Nanobody variants against Enhancer of rudimentary homolog

The target is Enhancer of rudimentary homolog: MPFLGKKSCMPRSRSPKPHKMVHTILLIQPTVRADSRTWSDYESTTDCLEGICKIYEEFLKKQNPSMASITYDVSHLYEFIDKLSDLSCLILNTETCQYVPHNKDWIKEKIFVMLRTQARND

The starting nanobody, numbered sequentially along its chain: QVQLVESGGGLVQAGGSLRLSCAASGFTLRIFIMNWFRRAPGKEREFVAAILDLFGTPFYTDSVQGRFTISRDHAKNTVSLQMNSLRPEDTAVYYCAASKGFEVDYGDYWGQGTRVTVSA

Structure prediction before any mutation:
């Protein structure tokens, strides 16, 4: 029998969502052991990508607690990501109310694009 | 140039407790996991416990789950293994190991080991 029409994944908004304000879940599994898996969530995909960079930066700070500042090459971040057993993000599709998975290769590409765009605007 | 030195081994009665410590020196970038392994007489070395630098997540082999606790102090560059409810089958030489990758049950750098004997 008929079901009501469209569905919405989010509460009604007074205005259209800003660009890149799509809820994103980060899944990280450092080792092959399933019990090493954890997650966090972000209000946008851009925040998620920046969050991955921050996770690496916090890891570096633990390794060098006496250093005043931490700098790194994007290639060092990629090496860190490659050592993880899995890294993925789930990006909400508001039309279907489903989270769409993206793997670590996709994530590395988007971080590269994000960093390149930031460098060009500087 | 990373050096790992274990301490705290000794003789203990079954049901007792012992705390092992591993001091790291010459520390460089990219130590991801600290591990404890053990080798009982006549047996191959086996994984006991690990702790990930990322998020501080611990892992244990089944036979020690609930009895052993691994912990790390980044400021002192030490890792510890608190061993409770010890059994004669826990008798072994215990080794501290460090990994530059996210591989559990692996070590790039190894200590010389500390002996633990659990009497019946």

All structures and outcomes described here come from computation, and none has been measured.

1. Problem: What do L29F and L54W do to the starting design? Solution: The variant scores below it. Binder Leu29 only grazes target Gln63, while Leu54 in CDR2 rests against target Pro30, Ile55 and Phe80. Tryptophan may be too bulky for that hydrophobic patch, but the variant cannot be placed reliably, and neither substitution is tested alone.

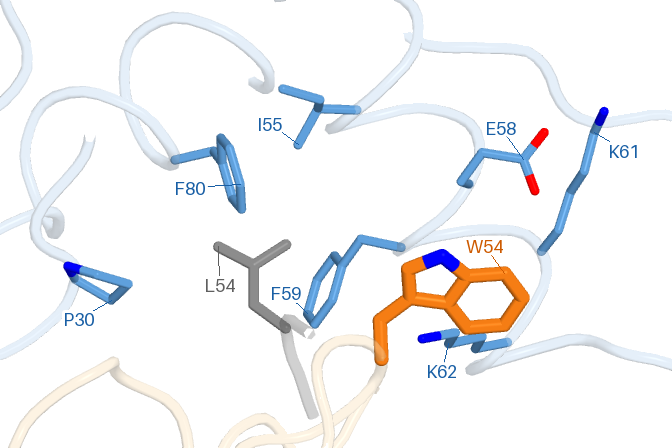
L54W laid onto the starting pose near target Pro30, Ile55 and Phe80, with the old side chain gray, the new one orange and target residues blue. Dashes in these pictures mark polar contacts in a single prediction; some don't hold up in repeat predictions, and the text doesn't count them.

2. Problem: How does F102D in CDR3 fare? Solution: It is expected to reduce affinity. Binder Phe102 packs against target Pro30, Phe80, Lys83 and Leu84. No dependable pose emerges for aspartate, but a short, charged side chain is probably a poor match for this largely nonpolar surface.

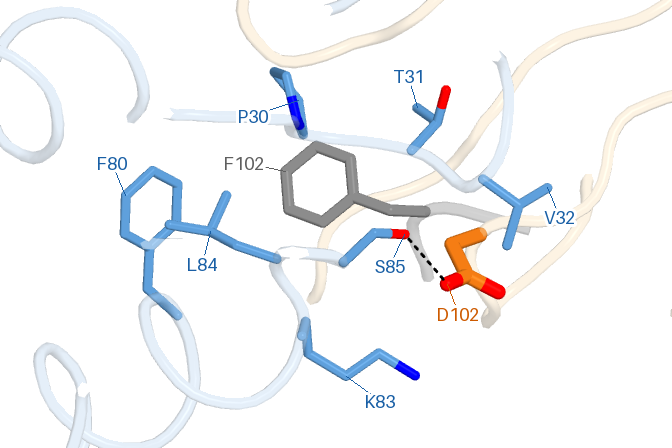
F102D beside target Pro30, Phe80, Lys83 and Leu84.

3. Problem: What happens with F55I and V104T? Solution: The pair underperforms the start in silico. Binder Phe55 lies against target Ile28, Thr38 and Ile55, and binder Val104 against target Thr31 and Arg33. Removing a ring and introducing a hydroxyl could each weaken packing, though the new arrangement is uncertain.

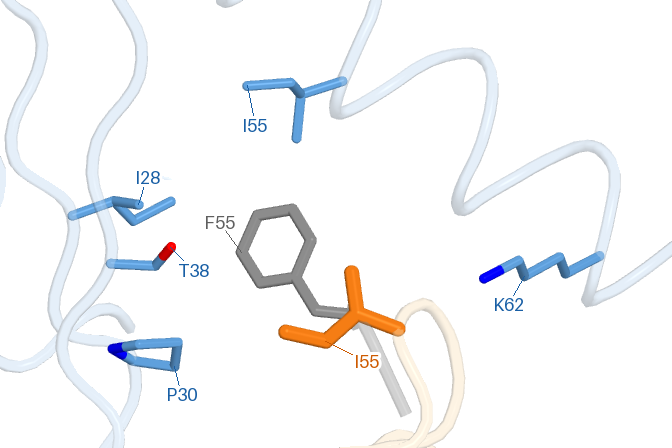
F55I overlaid on the starting pose, with target Ile28, Thr38 and Ile55.

4. Problem: How do R30S and K100R compare with the start? Solution: Together they score below it. Binder Arg30 leans on target His76, and binder Lys100 just reaches target Lys83. Serine may be too short to keep the histidine contact, but without a trustworthy pose or separate tests, the cause stays open.

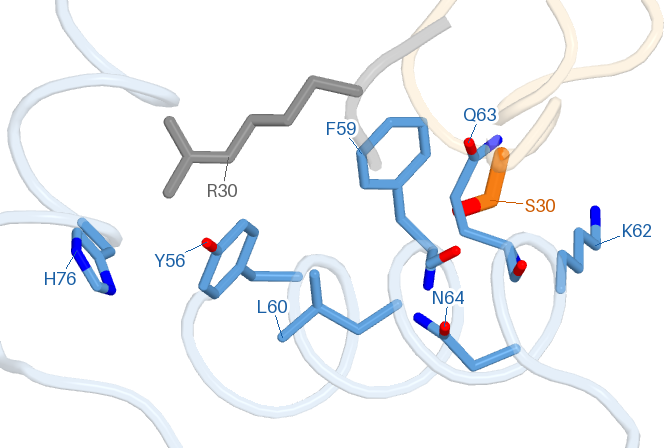
R30S on the starting pose, near target Leu60, Gln63 and His76.

5. Problem: What is the effect of I31L in CDR1? Solution: Affinity is expected to fall. Binder Ile31 forms a backbone hydrogen bond with target Gln63, which leucine could in principle also make. The variant has no reliable placement, and the known contact does not explain the loss.

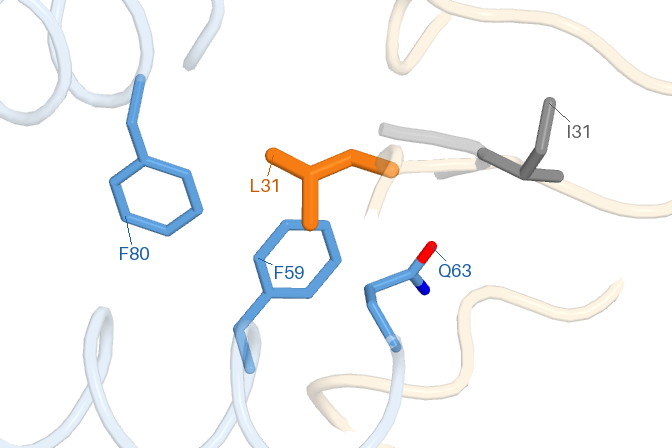
I31L superimposed on the starting pose, with target Phe59, Gln63 and Phe80.

6. Problem: Where does T57Y in CDR2 rank? Solution: It scores below the start. Binder Thr57 only brushes target Asp35. A large aromatic ring might crowd this polar spot or disturb the loop, although the prediction is too uncertain to show either.

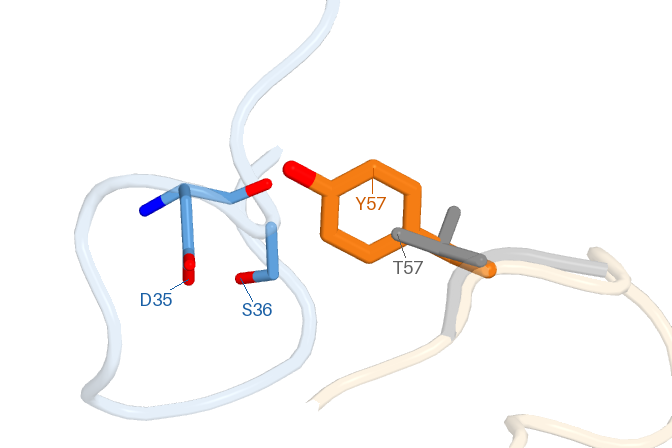
T57Y laid onto the starting pose beside target Asp35 and Ser36.

7. Problem: What does I31E do? Solution: It underperforms in silico, leaving the start as the best design so far. Whether the backbone hydrogen bond to target Gln63 survives is unclear. Since nonpolar leucine and charged glutamate both lose here, isoleucine's branched shape may help support CDR1.

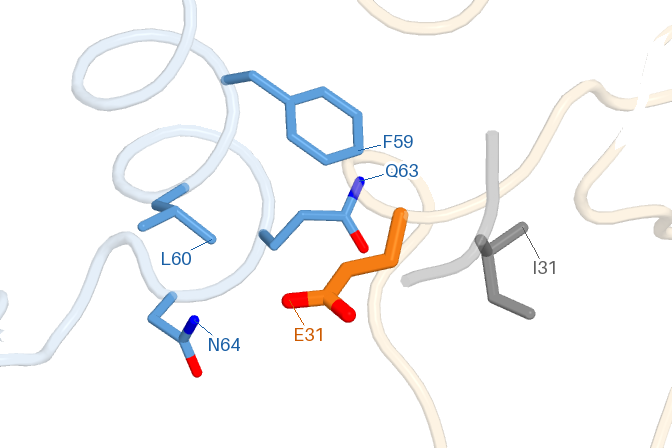
I31E on the starting pose, among target Phe59, Leu60, Gln63 and Asn64.

8. Problem: What follows from combining F32H, F59S and F102L? Solution: The combination is expected to reduce affinity. Binder Phe32 contacts target Phe59, Phe80 and Lys83; the binder's own Phe59 covers target Arg33, Asp35 and Ser36; and binder Phe102 meets the patch around target Pro30 and Leu84. Smaller or more polar replacements plausibly give up packing, but no clear pose shows which matters most.

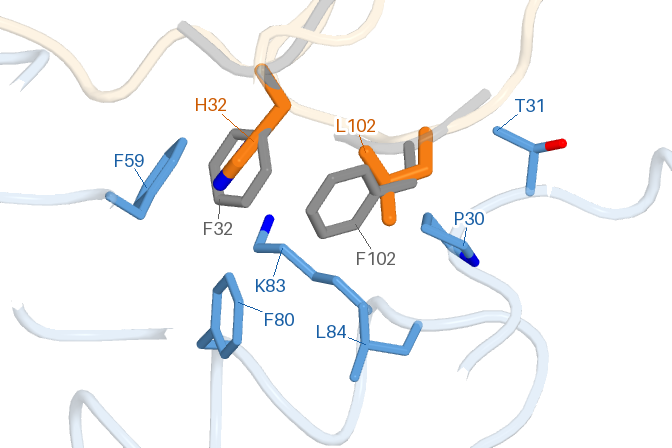
F102L and F32H overlaid on the starting pose, with target Pro30, Phe59, Phe80 and Lys83.

9. Problem: How does a variant with F27D, L29Y and G101Y perform? Solution: It scores below the start. Binder Phe27 and Gly101 have no persistent target contact, and Leu29 only skims target Gln63. These contacts explain little, and the variant's binding geometry is unresolved. Altered loop shapes are one possibility.

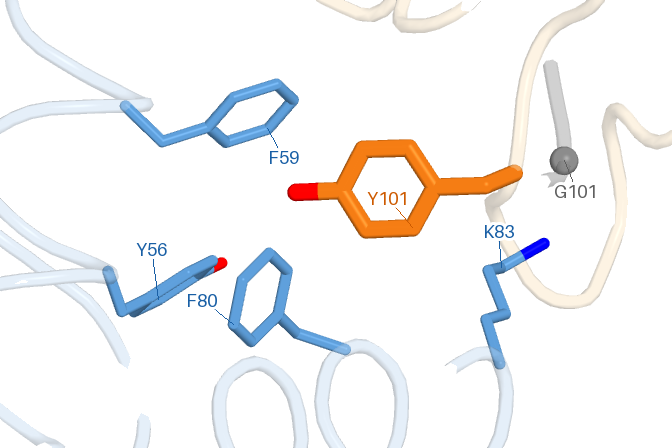
G101Y on the starting pose, near target Tyr56, Phe59, Phe80 and Lys83.

10. Problem: What is the effect of L52E in CDR2? Solution: It is expected to enhance affinity greatly, and the variant becomes the best design so far. Binder Leu52 touches target Pro30 and Thr31, whereas glutamate keeps only Thr31. Elsewhere, binder Arg30 gains contact with target Leu60, and binder Leu54 gains packing on target Phe59 and a backbone hydrogen bond to target Lys62. The acidic residue may therefore help by letting the loops settle differently.

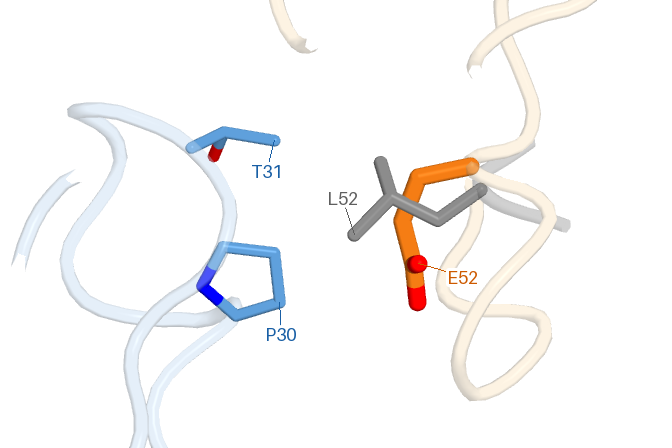
L52E beside target Pro30 and Thr31.

11. Problem: With Glu52 carried forward, what do L29I and D53E do? Solution: They score far below the best design so far. Binder Leu29 has no stable contact in that design, but Asp53 packs against target Phe59 and forms a backbone hydrogen bond with target Lys62 and another hydrogen bond with target Gln63. Glutamate's extra carbon could upset this geometry, though no reliable pose confirms it.

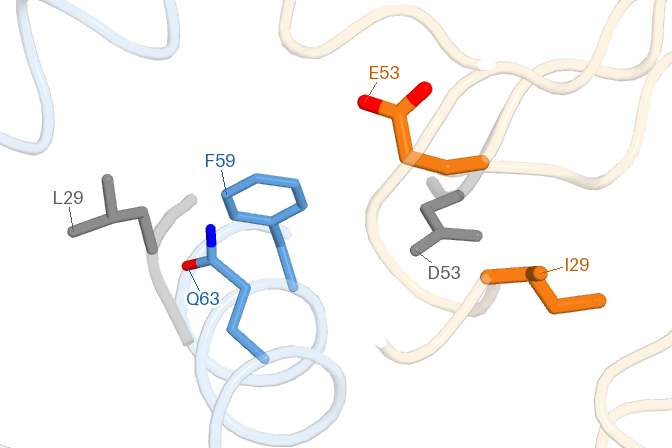
D53E and L29I with target Phe59 and Gln63.

12. Problem: How do E52D and K100G fare together? Solution: The variant outperforms the best design so far in silico, and both substitutions are kept. Binder residue 52 loses its contact with target Thr31, while Gly100 preserves the backbone hydrogen bond that Lys100 makes to target Lys83. Binder Phe55 gains contact with target Ile55, but binder Arg30 and Phe32 part from target Leu60 and Phe80, respectively, and binder Asp53 loses its bond to target Gln63. These mixed changes do not explain the gain; removing a positive charge near target Lys83 might contribute.

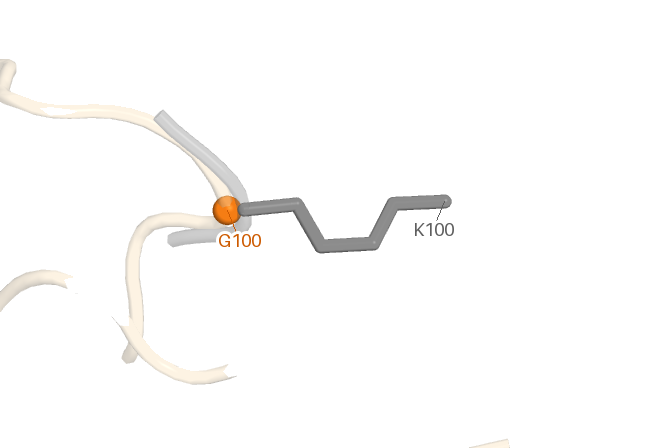
K100G, with no target residue close enough to be drawn.

13. Problem: What happens on adding I33A and G56D? Solution: Affinity is expected to drop sharply. Binder Ile33 scarcely reaches target Thr31, and binder Gly56 makes no lasting contact, so direct interactions offer little explanation. The variant cannot be positioned with confidence. Glycine may permit a CDR2 turn that aspartate strains.

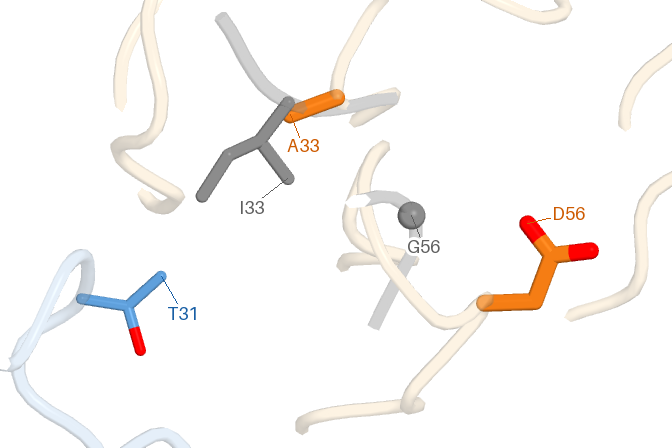
I33A and G56D with target Thr31.

14. Problem: What about I33A, D52E and G101D together? Solution: This variant scores above the best design so far and replaces it. Binder Ala33 has no steady contact, Glu52 reaches target Pro30 and Thr31 where aspartate did not, and Asp101 makes a new contact with target Lys83, plausibly aided by their opposite charges. Binder Glu103 now packs against target Thr31 and Val32 and hydrogen-bonds to the Val32 backbone. Meanwhile, binder Phe102 and Val104 leave target Thr31, and binder Phe55 leaves target Ile55. No single substitution earns the credit, but the tolerance of Ala33 here points toward G56D as the previous variant's difficulty.

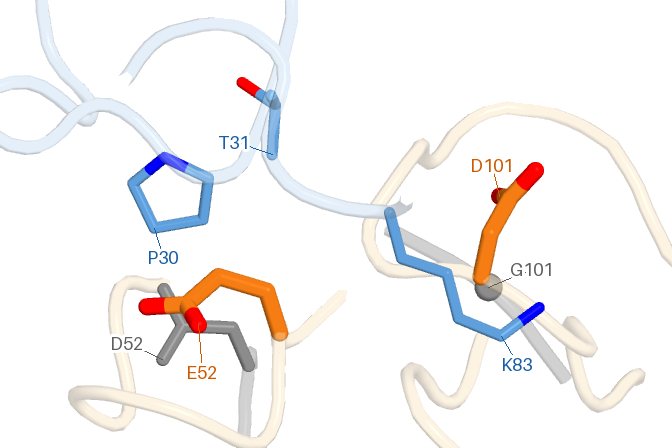
D52E and G101D with target Pro30, Thr31 and Lys83.

15. Problem: Starting from that design, how do E52D and V104L perform? Solution: They underperform by a wide margin in silico. Binder Asp52 loses target Pro30 and only grazes Thr31, while binder Leu104 keeps target Arg33 and adds Thr31. The pose shifts, costing binder Asp53 its backbone bond to target Lys62, Asp101 its contact with target Lys83, and Glu103 its contact with target Thr31. Since Asp52 appears in an earlier improvement, the larger leucine may be displacing the loops, though the effects are not separated.

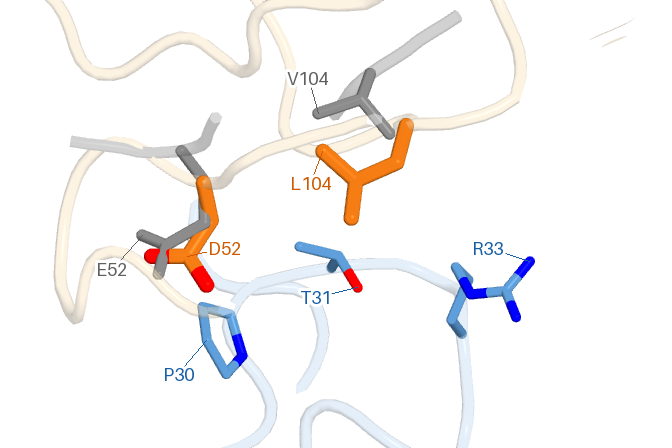
E52D and V104L with target Pro30, Thr31 and Arg33.

16. Problem: Where does a variant with E52M and F102Y rank? Solution: It scores far below the best design so far. Binder Glu52 meets target Pro30 and Thr31, and binder Phe102 nestles among target Pro30, Phe59, Phe80, Lys83 and Leu84. Losing the acidic group or pushing a hydroxyl into that nonpolar patch could each be costly; the model gives no firm pose to distinguish them.

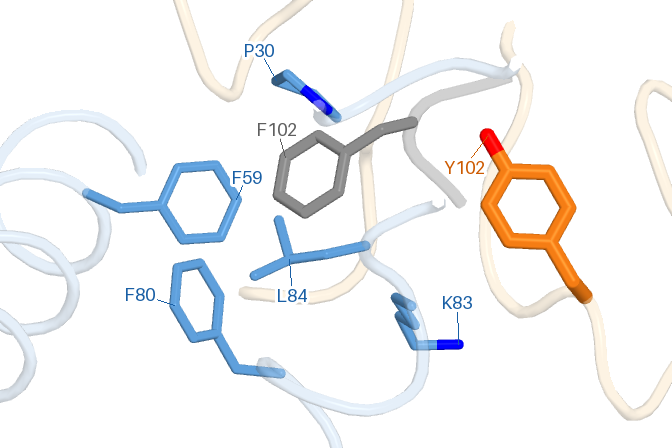
F102Y laid onto the earlier design's pose, among target Pro30, Phe59, Phe80, Lys83 and Leu84.

17. Problem: What does F102M do alone? Solution: It is expected to reduce affinity substantially. Methionine retains target Pro30, Lys83 and Leu84 but loses target Phe59 and Phe80. Although binder Val104 gains target Thr31, binder Leu29 loses its packing and backbone bond with target Gln63, and binder Asp101 separates from target Lys83. Hydrophobicity alone seems insufficient at position 102, where a phenyl ring can meet the target's aromatic rings.

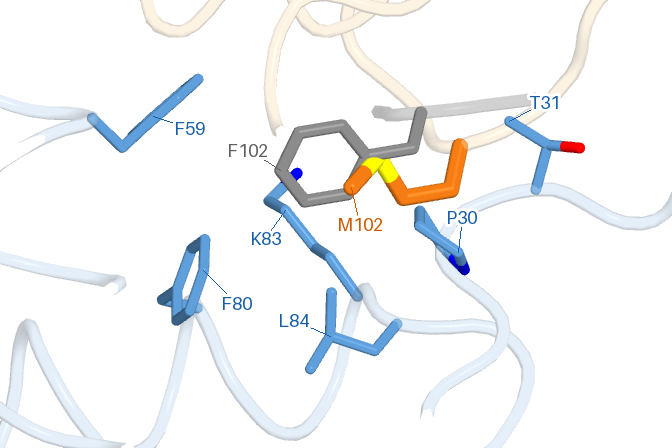
F102M with target Pro30, Phe59, Phe80, Lys83 and Leu84.

18. Problem: How does F55R in CDR2 fare? Solution: It falls far short of the best design so far in silico. Binder Phe55 rests on target Ile28, Pro30 and Thr38. The arginine's placement is uncertain, but its flexible, charged side chain probably suits this uncharged surface less well than a flat hydrophobic ring.

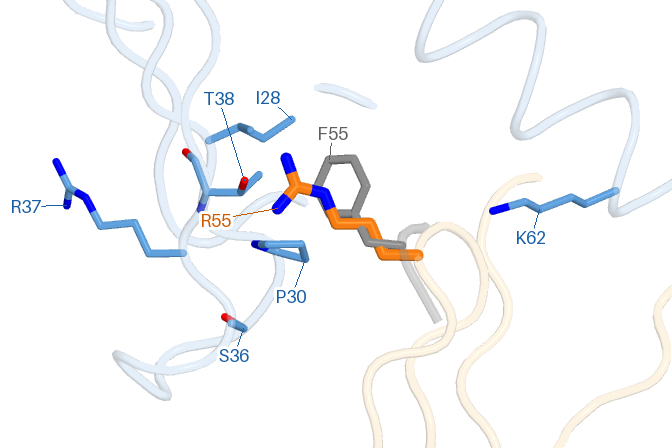
F55R overlaid on the earlier design's pose, near target Ile28, Pro30 and Thr38.

The best design overall is variant 14, which differs from the start by I33A, L52E, K100G and G101D. It scores far above the start and has a confidently predicted interface.

Its sequence: QVQLVESGGGLVQAGGSLRLSCAASGFTLRIFAMNWFRRAPGKEREFVAAIEDLFGTPFYTDSVQGRFTISRDHAKNTVSLQMNSLRPEDTAVYYCAASGDFEVDYGDYWGQGTRVTVSA

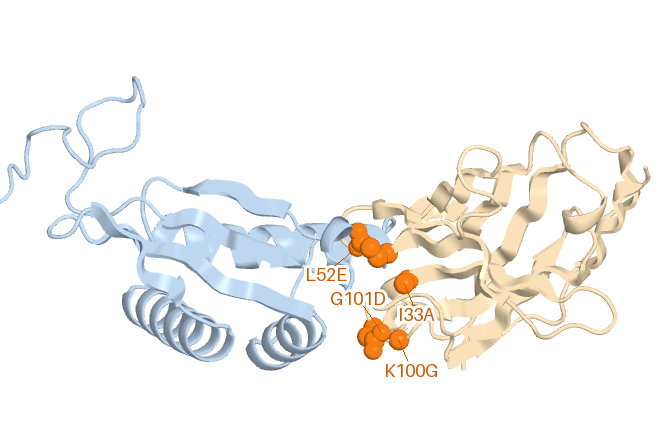
The whole final complex, with the target pale blue, the binder pale orange and the side chains that differ from the start as orange spheres.

The predictions favor a binder that covers the target's hydrophobic surface with closely fitting nonpolar side chains. Binder Phe102 is the clearest case, spanning target Pro30, Phe59, Phe80 and Leu84. Binder Phe55 extends the coverage to target Ile28 and Thr38. Binder Leu54, Phe32 and Phe59 also supply packing, though they are changed only in combinations.

Around this core, the predictions favor an acidic residue at binder position 52, where glutamate gives the only gain traced to a single substitution. Binder Gly100 and Asp101 beside target Lys83 are supported as parts of combinations. The modelled interface also holds backbone hydrogen bonds from binder Leu29 and Ile31 to target Gln63 and from binder Asp53 and Leu54 to target Lys62, while binder Glu103 bonds to the backbone of target Val32.

The predictions argue against aspartate or methionine at binder position 102, arginine at 55, tyrosine at 57, and leucine or glutamate at 31. With less certainty, they also discourage enlarging binder Asp53, Leu54 or Val104, or replacing Gly56.